Shaping a nanobody against a YCII-related protein

A glutamate on a loop of the target stood out at this site, because a histidine and an arginine from the binder both converged on it. The target was a YCII-related domain-containing protein from Chloroflexota, possibly a single domain of it, and the binder was a nanobody of 116 residues. All structures and binding outcomes described here were predicted by computation, and none was measured.

Target sequence: MASQPDGKQVNTGEMILAQFGLLYVGEPKFSGSEEEGQAHQQRYFAWLDGLGDAAVNRGIPFGPPTRVDATGVSSEAREDRLTGLTIIEAEDMDAAIEIAKACPYIELAALDVVQIFQM

Starting nanobody: QVQLQESGGGLVQAGGSLRLSCVASGRNISGYLMVWFRQAPGKERKFVAAIYLTETSYAESVKGRFTISRDNAKNTVHLQMNSLKPEDTAVYYCHSRNFPGFLSYWGKGTQVTVSS

A model of the two together, with the target as the first chain:
């Protein structure tokens, strides 16, 4: 039995983790050399690999969205459109945010971090 | 770095057809999300069609008239545009994104003008 000074429940070497969506927002823009672009992409893959088992999936690409609202249907290429999703497990929202802060994607665009609740 | 070059635009009468091509260089794009966008004068840029692997998606305004396809051997994406209408007049842009890497690239665009 492990002692837990912060009071969290531990079950046979396991932690109870929550799930979070890292929603990729917008389109990253890159204007450097080919070598600089490859280096950025390698840093992104290293970050993703570093998640290990915390990554529930490595990522789901989204096609361009269609907005439907009371005024109709729009295919406008919005700057804030969702472009993909990585699902992670983390202890809490603060931990999920620290993971997102380290993601190279935020250098070129943004991530929305949302908790995924069980129904 | 991916570089994208569009071609195949031009003047065409309503009801006609055009085939746009987007040739990629620098990297193999077979695993990329490839998208055609268009922008008419004074209007917001809008998406037209997308292809990821073998799956395709279309804007409502072009469904049934336009077909996106890819030729991985030539590192090329095509947009076959049939039954063209004056409202299809726009600059058409090729766009690529390597998922799960999220670097994206844009071509310089090709003009399509549909006269009545």
């Amino acid at each position: 039995m492990a002692s837990q000074p912060d009071g969290k429940q531990v079950n046979t070497g396991e932690m109870i983790l929550a799930q979070f969506g890292l929603l990729y927002v917008g389109e990253p823009k890159f204007s450097g050399s080919e070598e600089e672009g490859q280096a950025h992409q390698q840093r992104y893959f290293a970050w993703l690999d570093g998640l290990g088992d915390a990554a529930v999936n490595r990522g789901i690409p989204f096609g361009p969205p269609t907005r439907v609202d009371a005024t109709g249907v729009s295919s406008e290429a919005r700057e804030d459109r969702l472009t993909g999703l990585t699902i992670i497990e983390a202890e809490d929202m603060d931990a999920a945010i620290e993971i997102a802060k380290a993601c190279p994607y935020i250098e070129l665009a943004a991530l929305d971090v949302v908790q995924i609740f069980q129904m | 770095q991916v570089q994208l070059q569009e071609s195949g635009g031009g003047l065409v009468q309503a009801g006609g057809s055009l085939r746009l091509s987007c040739v990629a260089s620098g990297r193999n794009i077979s695993g990329y999300l490839m998208v055609w966008f268009r922008q008419a004068p004074g209007k917001e840029r809008k998406f037209v069609a997308a292809i990821y692997l073998t799956e395709t998606s279309y804007a409502e305004s072009v469904k049934g008239r336009f077909t996106i396809s890819r030729d991985n051997a030539k590192n090329t994406v095509h947009l076959q545009m049939n039954s063209l209408k004056p409202e299809d007049t726009a600059v058409y842009y090729c766009h690529s994104r390597n998922f799960p890497g999220f670097l994206s690239y844009w071509g310089k665009g090709t003009q399509v003008t549909v006269s009545s």

Residues were numbered sequentially along each chain, without an antibody numbering scheme. The nanobody's third hypervariable loop, CDR3, made much of the starting interface. Its His95 and Arg97 met that glutamate, target Glu27, while its tip lay between the target's Tyr44 helix and Gly59 loop. Alongside, binder framework residues Arg45 and Phe47 formed backbone hydrogen bonds with target Ala77 and Ser75. Each variant was made from the best design so far, called the baseline, and every replacement was in the binder.

S104E replaced a CDR3 serine that hydrogen-bonded to the backbone of target Pro28. Against the baseline, its predicted binding was judged far worse. The nanobody could not be placed reliably, perhaps because the new carboxylate was repelled by nearby target Glu27.

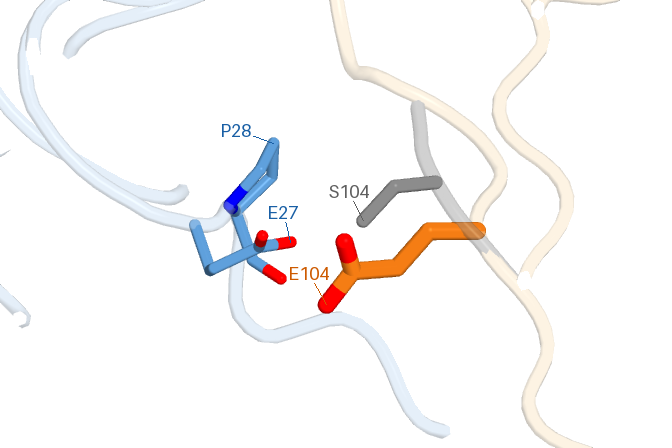
S104E is shown with the old side chain in gray, the new one in orange, and target Glu27 and Pro28 in blue. Each close-up shows one of several predicted models, with close polar atoms joined by dashes; the text goes by what most predictions agree on, which may be fewer bonds.

V35I, N98Q and F99Y were made together. Binder Val35 had rested on target Pro64, while in CDR3, Asn98 grazed target Gln41 and Phe45, and Phe99 covered target Gly59, Ile60 and Pro61. In the prediction, the variant likely tied with the baseline on binding, and it was not kept. The isoleucine retained its contact and the glutamine bonded to target Gln41, but the tyrosine only brushed target Gly59. Small gains and losses may have cancelled.

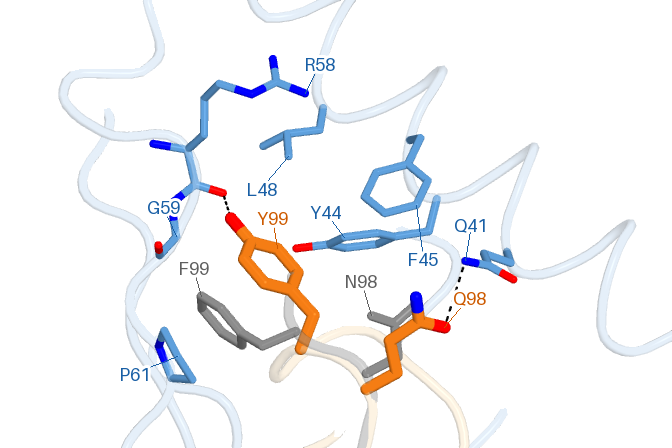
F99Y and N98Q are shown with target Gln41, Phe45, Gly59 and Pro61.

F99I alone removed the ring lying across target Gly59 to Pro61. Predicted affinity was roughly maintained, and the baseline stayed. The isoleucine found no lasting contact, which suggested that the ring's packing had contributed little.

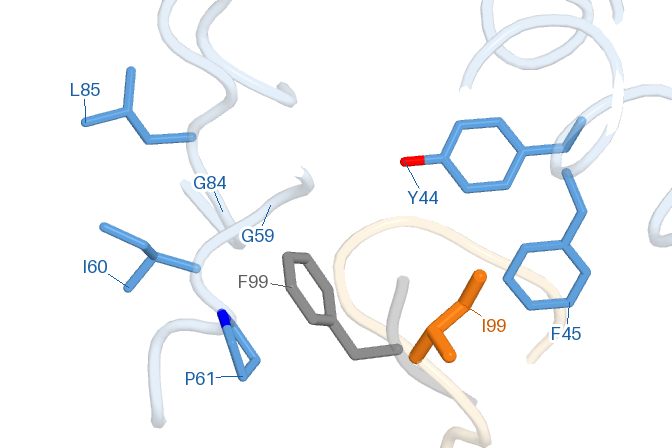
F99I is shown with target Gly59, Ile60 and Pro61.

N98R, G101K and S104G changed two CDR3 residues that skimmed the target helix near Gln41, along with the serine bonded to target Pro28. The combination was predicted to hinder binding severely. No dependable complex emerged, so contacts could not explain the loss, although two long cationic chains and a relocated glycine might have altered the loop's shape.

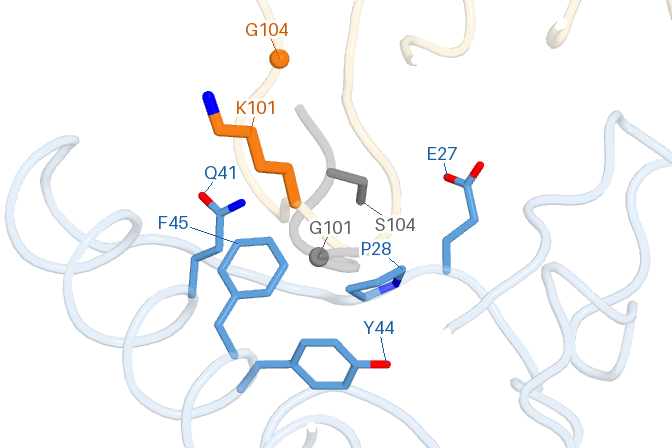
G101K and S104G are shown with target Glu27, Pro28, Gln41 and Tyr44.

R27N, N98S and S104H replaced the CDR1 arginine lying against target Gln38, the asparagine near target Gln41 and the serine at target Pro28. Modelled binding was judged worse than the baseline's. Binder Ser98 gained a hydrogen bond to target Gln41, but the histidine leaned on target Glu27 and Pro28 without the old backbone bond, and binder Leu103 left target Phe30. These losses, with a weaker contact at target Gln38, may have outweighed the gain.

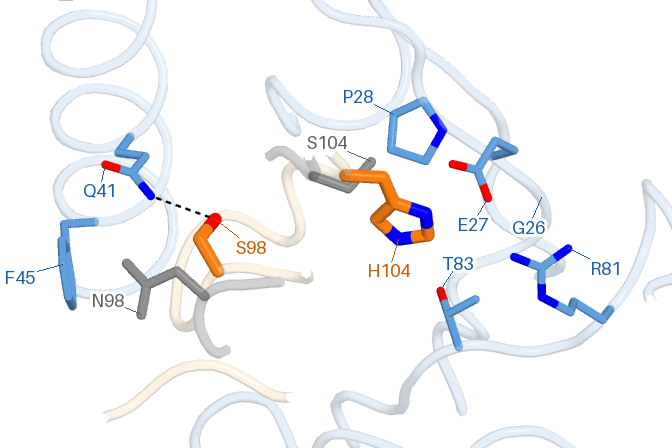
S104H and N98S are shown with target Glu27, Pro28 and Gln41.

G26E, F102I and S104R altered a CDR1 glycine grazing target Glu34, a CDR3 ring set among target Tyr24, Tyr44 and Tyr105, and the same serine. Against the baseline, the variant likely lost on computed binding. The arginine formed a salt bridge with target Glu27, yet the isoleucine missed target Tyr24, and binder Arg97 lost a hydrogen bond to target Thr83. Charge pairing apparently did not compensate for the disturbance around it.

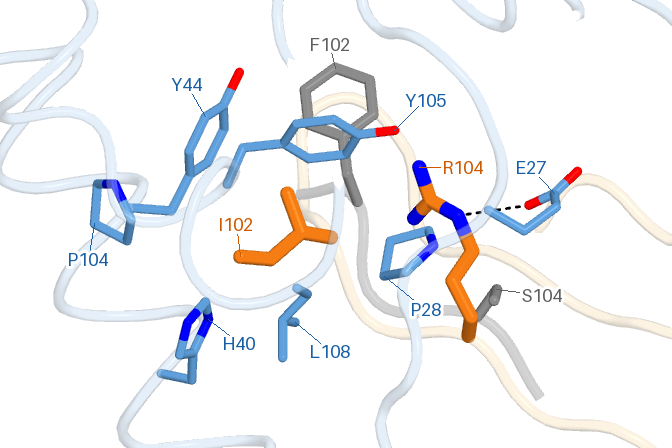
F102I and S104R are shown with target Glu27, His40, Tyr44 and Tyr105.

P100L replaced the proline at the CDR3 tip, which nestled against target Phe45 and Leu48 and bonded through its backbone to target Tyr44. Predicted affinity decreased sharply, and the binding geometry became uncertain. Proline restricts the backbone, so it probably held a turn that leucine could not maintain.

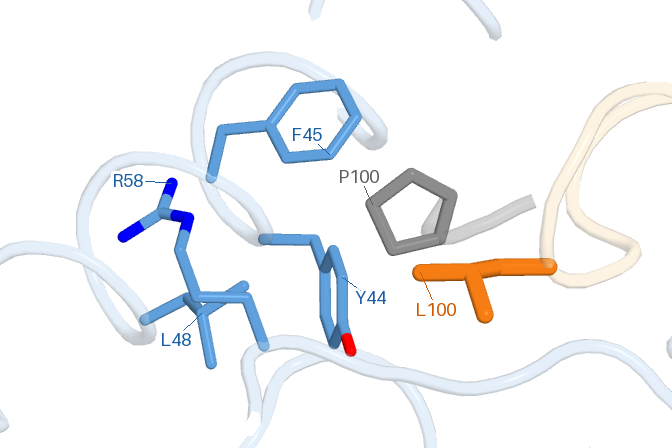
P100L is shown with target Tyr44, Phe45 and Leu48.

G26D, G101R and F102Y changed the glycines lightly touching target Glu34 and Gln41, respectively, and the ring among the target tyrosines. Together they were expected to hinder binding. The arginine lay against target Gln41 and Phe45 and the tyrosine hydrogen-bonded to target His40, but the aspartate sat close to target Glu34. Repulsion there, or the loss of glycine's backbone freedom, may have cost more than the added contacts returned.

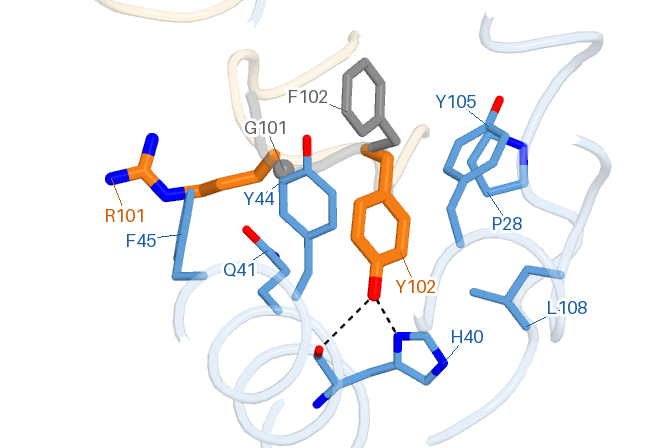
F102Y and G101R are shown with target His40, Gln41, Tyr44 and Phe45.

F99R, F102V and S104T replaced both CDR3 phenylalanines, one on the target's Gly59 loop and one among its tyrosines, and the serine bonded to target Pro28. Predicted binding was judged better, and this variant became the baseline. The nanobody shifted, with the valine against target Gln41, Tyr44 and Phe45 and the threonine hydrogen-bonded to target Glu27. Binder Pro100 left target Phe45 and settled onto target Tyr24, Gly59 and Ile60, while the arginine made little contact. Removing the rings may have made room for the proline, though no single replacement could be credited.

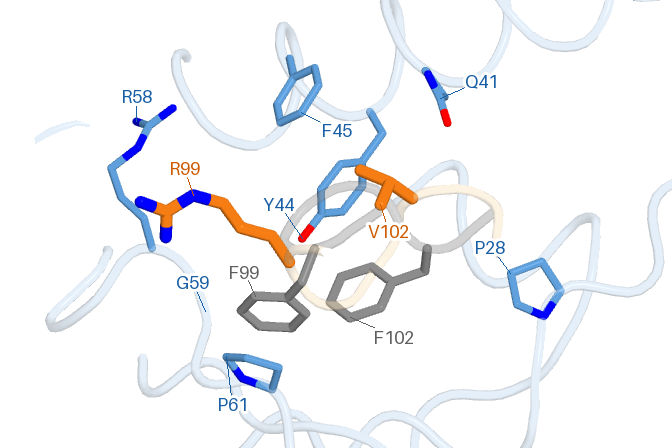
F102V and F99R are shown with target Gln41, Tyr44, Phe45 and Gly59.

L103Y enlarged a CDR3 leucine that touched target Phe30, Gly37 and Gln41 and bonded to the last through its backbone. Against the new baseline, it likely lost on predicted binding. The tyrosine reached target Leu108 and bonded to the backbone of target Gly37, but gave up Gln41, while binder Val102 left target Phe45. The larger ring may have displaced the loop along the helix.

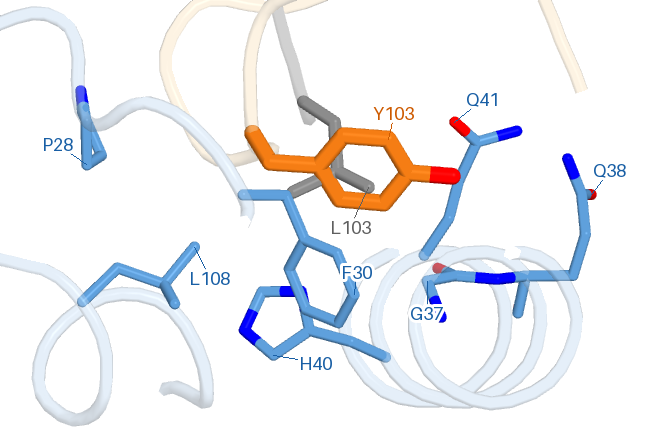
L103Y is shown with target Phe30, Gly37, Gln41 and Leu108.

L33M, R99I and P100V changed a CDR1 leucine skimming target Phe62 and Gly63, the arginine near target Gly59, and the proline now seated on target Tyr24, Gly59 to Pro61, and Gly84. Computed affinity decreased greatly. The methionine and isoleucine touched target Gly63 and Pro61, respectively, but the valine met only target Tyr44. Loss of the proline was a plausible cause, given P100L, although this variant did not isolate it.

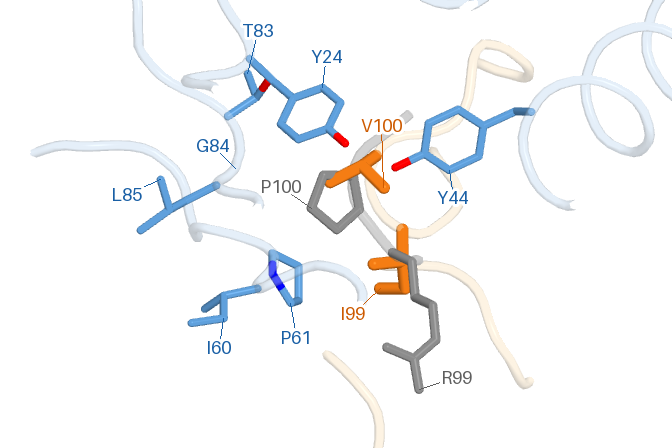
P100V and R99I are shown with target Tyr24, Tyr44, Ile60 and Pro61.

R97I removed the CDR3 arginine that lay on target Thr83 and hydrogen-bonded to the backbones of target Phe62 and Thr83. It was predicted to hinder binding strongly. The isoleucine merely grazed target Pro61. A short hydrocarbon cannot donate hydrogen bonds to backbone carbonyls, which probably explained the loss.

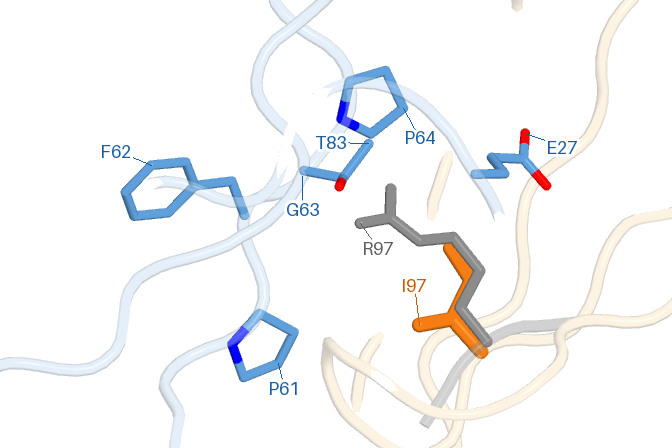
R97I is shown with target Pro61, Phe62 and Thr83.

I29F changed a CDR1 residue that had no persistent contact with the target. Its modelled binding was judged better, and it was carried into the baseline. The phenylalanine made no steady contact either. Elsewhere, binder Tyr105 gained packing and a hydrogen bond with target Glu34, while binder Pro100 lost its bond to target Tyr44. The contacts did not clearly explain the gain, which may have arisen indirectly through packing within the nanobody.

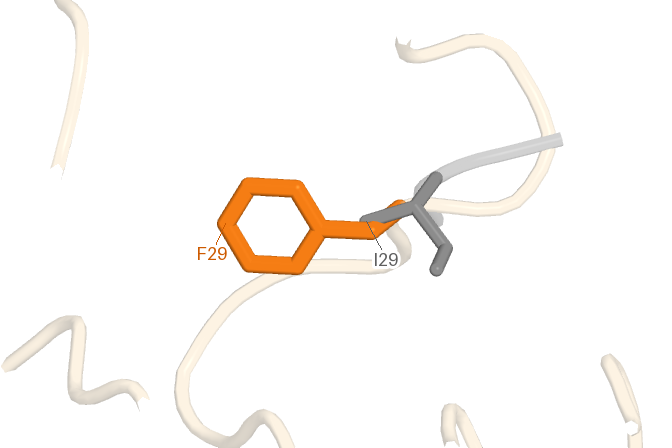
I29F is shown with no target residue close enough to draw.

H95P, R97L and V102L replaced three CDR3 residues: the histidine bonded to target Glu27, the arginine bonded to target Phe62 and Thr83, and the valine on target Phe45. Against the baseline, the variant likely lost heavily on predicted binding. No trustworthy arrangement was found, plausibly because two hydrogen-bonding side chains had gone and proline strained the loop's base.

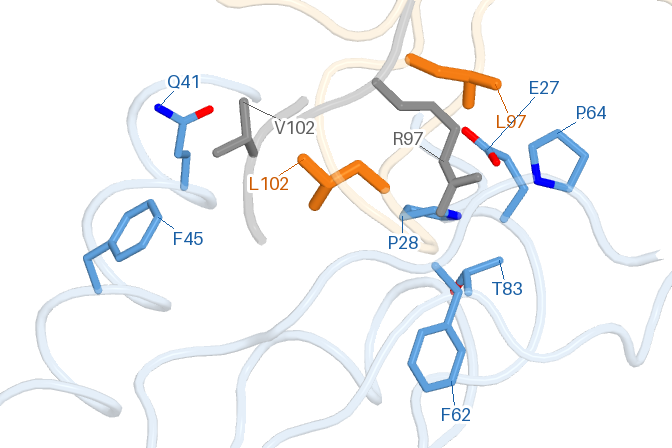
R97L and V102L, laid onto the earlier design's pose, are shown with target Phe45, Phe62 and Thr83.

G101S added a small side chain to the glycine that brushed target Gln41, Tyr44 and Phe45. Expected affinity decreased steeply. The serine hydrogen-bonded to target Gln41, but neighbouring binder Pro100 came away from target Gly59, Ile60 and Pro61. Glycine probably permitted a backbone conformation that kept the proline seated.

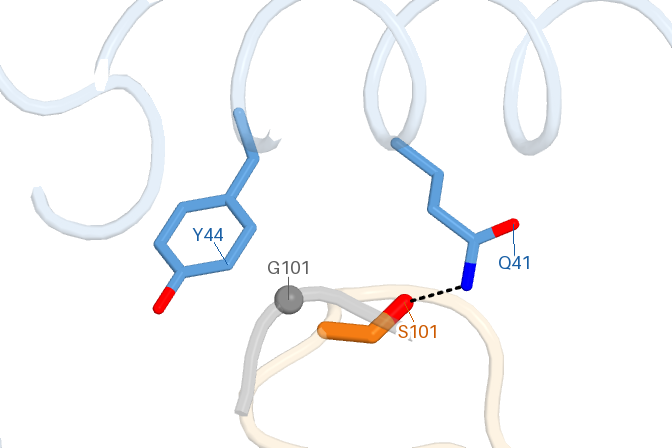
G101S is shown with target Gln41 and Tyr44.

R97P exchanged the arginine spanning the backbones of target Phe62 and Thr83 for proline. For this binder, it was computed to hinder binding severely, and the complex could not be modelled with confidence. As with isoleucine and leucine, the missing hydrogen-bond donors were a likely reason.

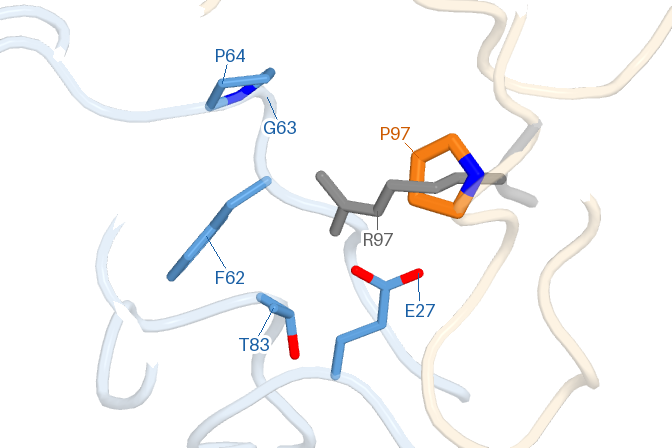
R97P is shown with target Glu27, Phe62 and Thr83.

G101E, T104E and Y105F changed the glycine beside the target helix, the threonine bonded to target Glu27 and the CDR3 tyrosine bonded to target Glu34. Predicted binding was judged far worse than the baseline's, with no reliable placement. Any of the three could have contributed, since glutamate at binder position 104 and loss of the glycine had each fared badly alone, and phenylalanine lacks tyrosine's hydroxyl.

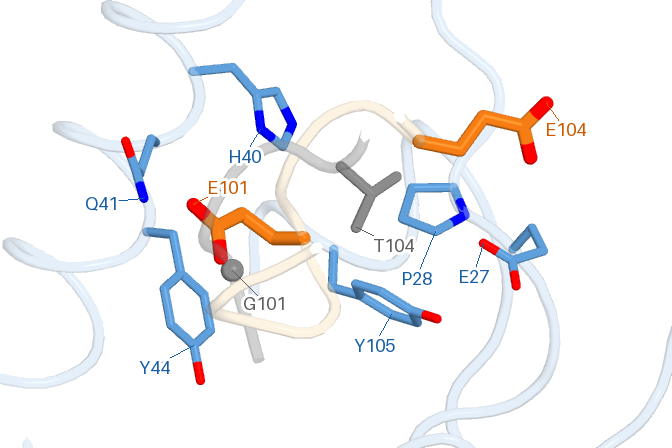
G101E and T104E are shown with target Glu27, Pro28, Gln41 and Tyr44.

T104K put lysine in place of the threonine that touched and hydrogen-bonded to target Glu27. Against the baseline, it likely lost by a wide margin on modelled binding. The lysine formed a salt bridge with that glutamate and bonded to the backbone of target Pro28, but the nanobody moved, drawing its Val35 off target Pro64 and its Phe37 off target Ala77. The long chain seemed to fit only at the expense of the wider interface.

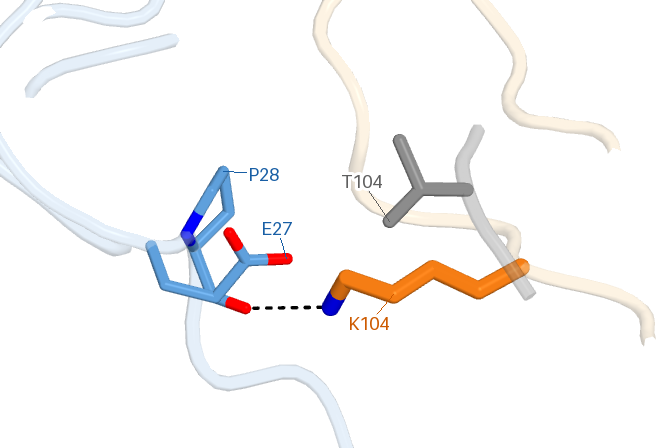
T104K is shown with target Glu27 and Pro28.

The best design overall carried I29F, F99R, F102V and S104T. Its interface was modelled confidently, and its predicted binding was far better than that of the starting nanobody.

Final nanobody: QVQLQESGGGLVQAGGSLRLSCVASGRNFSGYLMVWFRQAPGKERKFVAAIYLTETSYAESVKGRFTISRDNAKNTVHLQMNSLKPEDTAVYYCHSRNRPGVLTYWGKGTQVTVSS

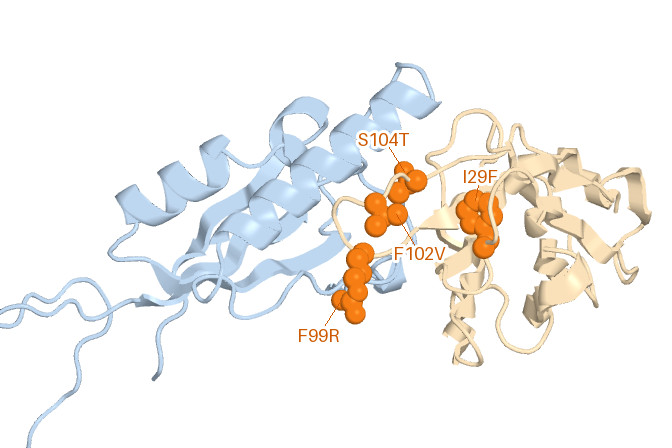
The whole final complex is shown with the target in pale blue, the binder in pale orange, and side chains that differ from the start as orange spheres.

For this target, the predictions favored a compact CDR3 anchored by Arg97, whose side chain bonded to the backbones of target Phe62 and Thr83. At the loop's tip they favored Pro100, seated on target Tyr24 and Gly59 to Pro61, followed by Gly101. Modest aliphatic residues, binder Val102 and Leu103, suited the target helix, while binder position 99 tolerated varied chemistry. Target Glu27 was best met by hydrogen bonds from binder His95 and a small hydroxyl residue at 104, although the valine and threonine arrived together and lacked separate evidence. Binder Tyr105 and Arg27 engaged target Glu34, framework Arg45 and Phe47 held the backbone of target Ala77 and Ser75, and binder Phe29 appeared to help from outside the interface.

The predictions disfavored replacing binder Arg97, Pro100 or Gly101, enlarging Leu103 to tyrosine, and placing a bulky or charged side chain at 104, even one complementary to the target's glutamate. They favored keeping the loop seated over adding a hydrogen bond or salt bridge that disturbed it.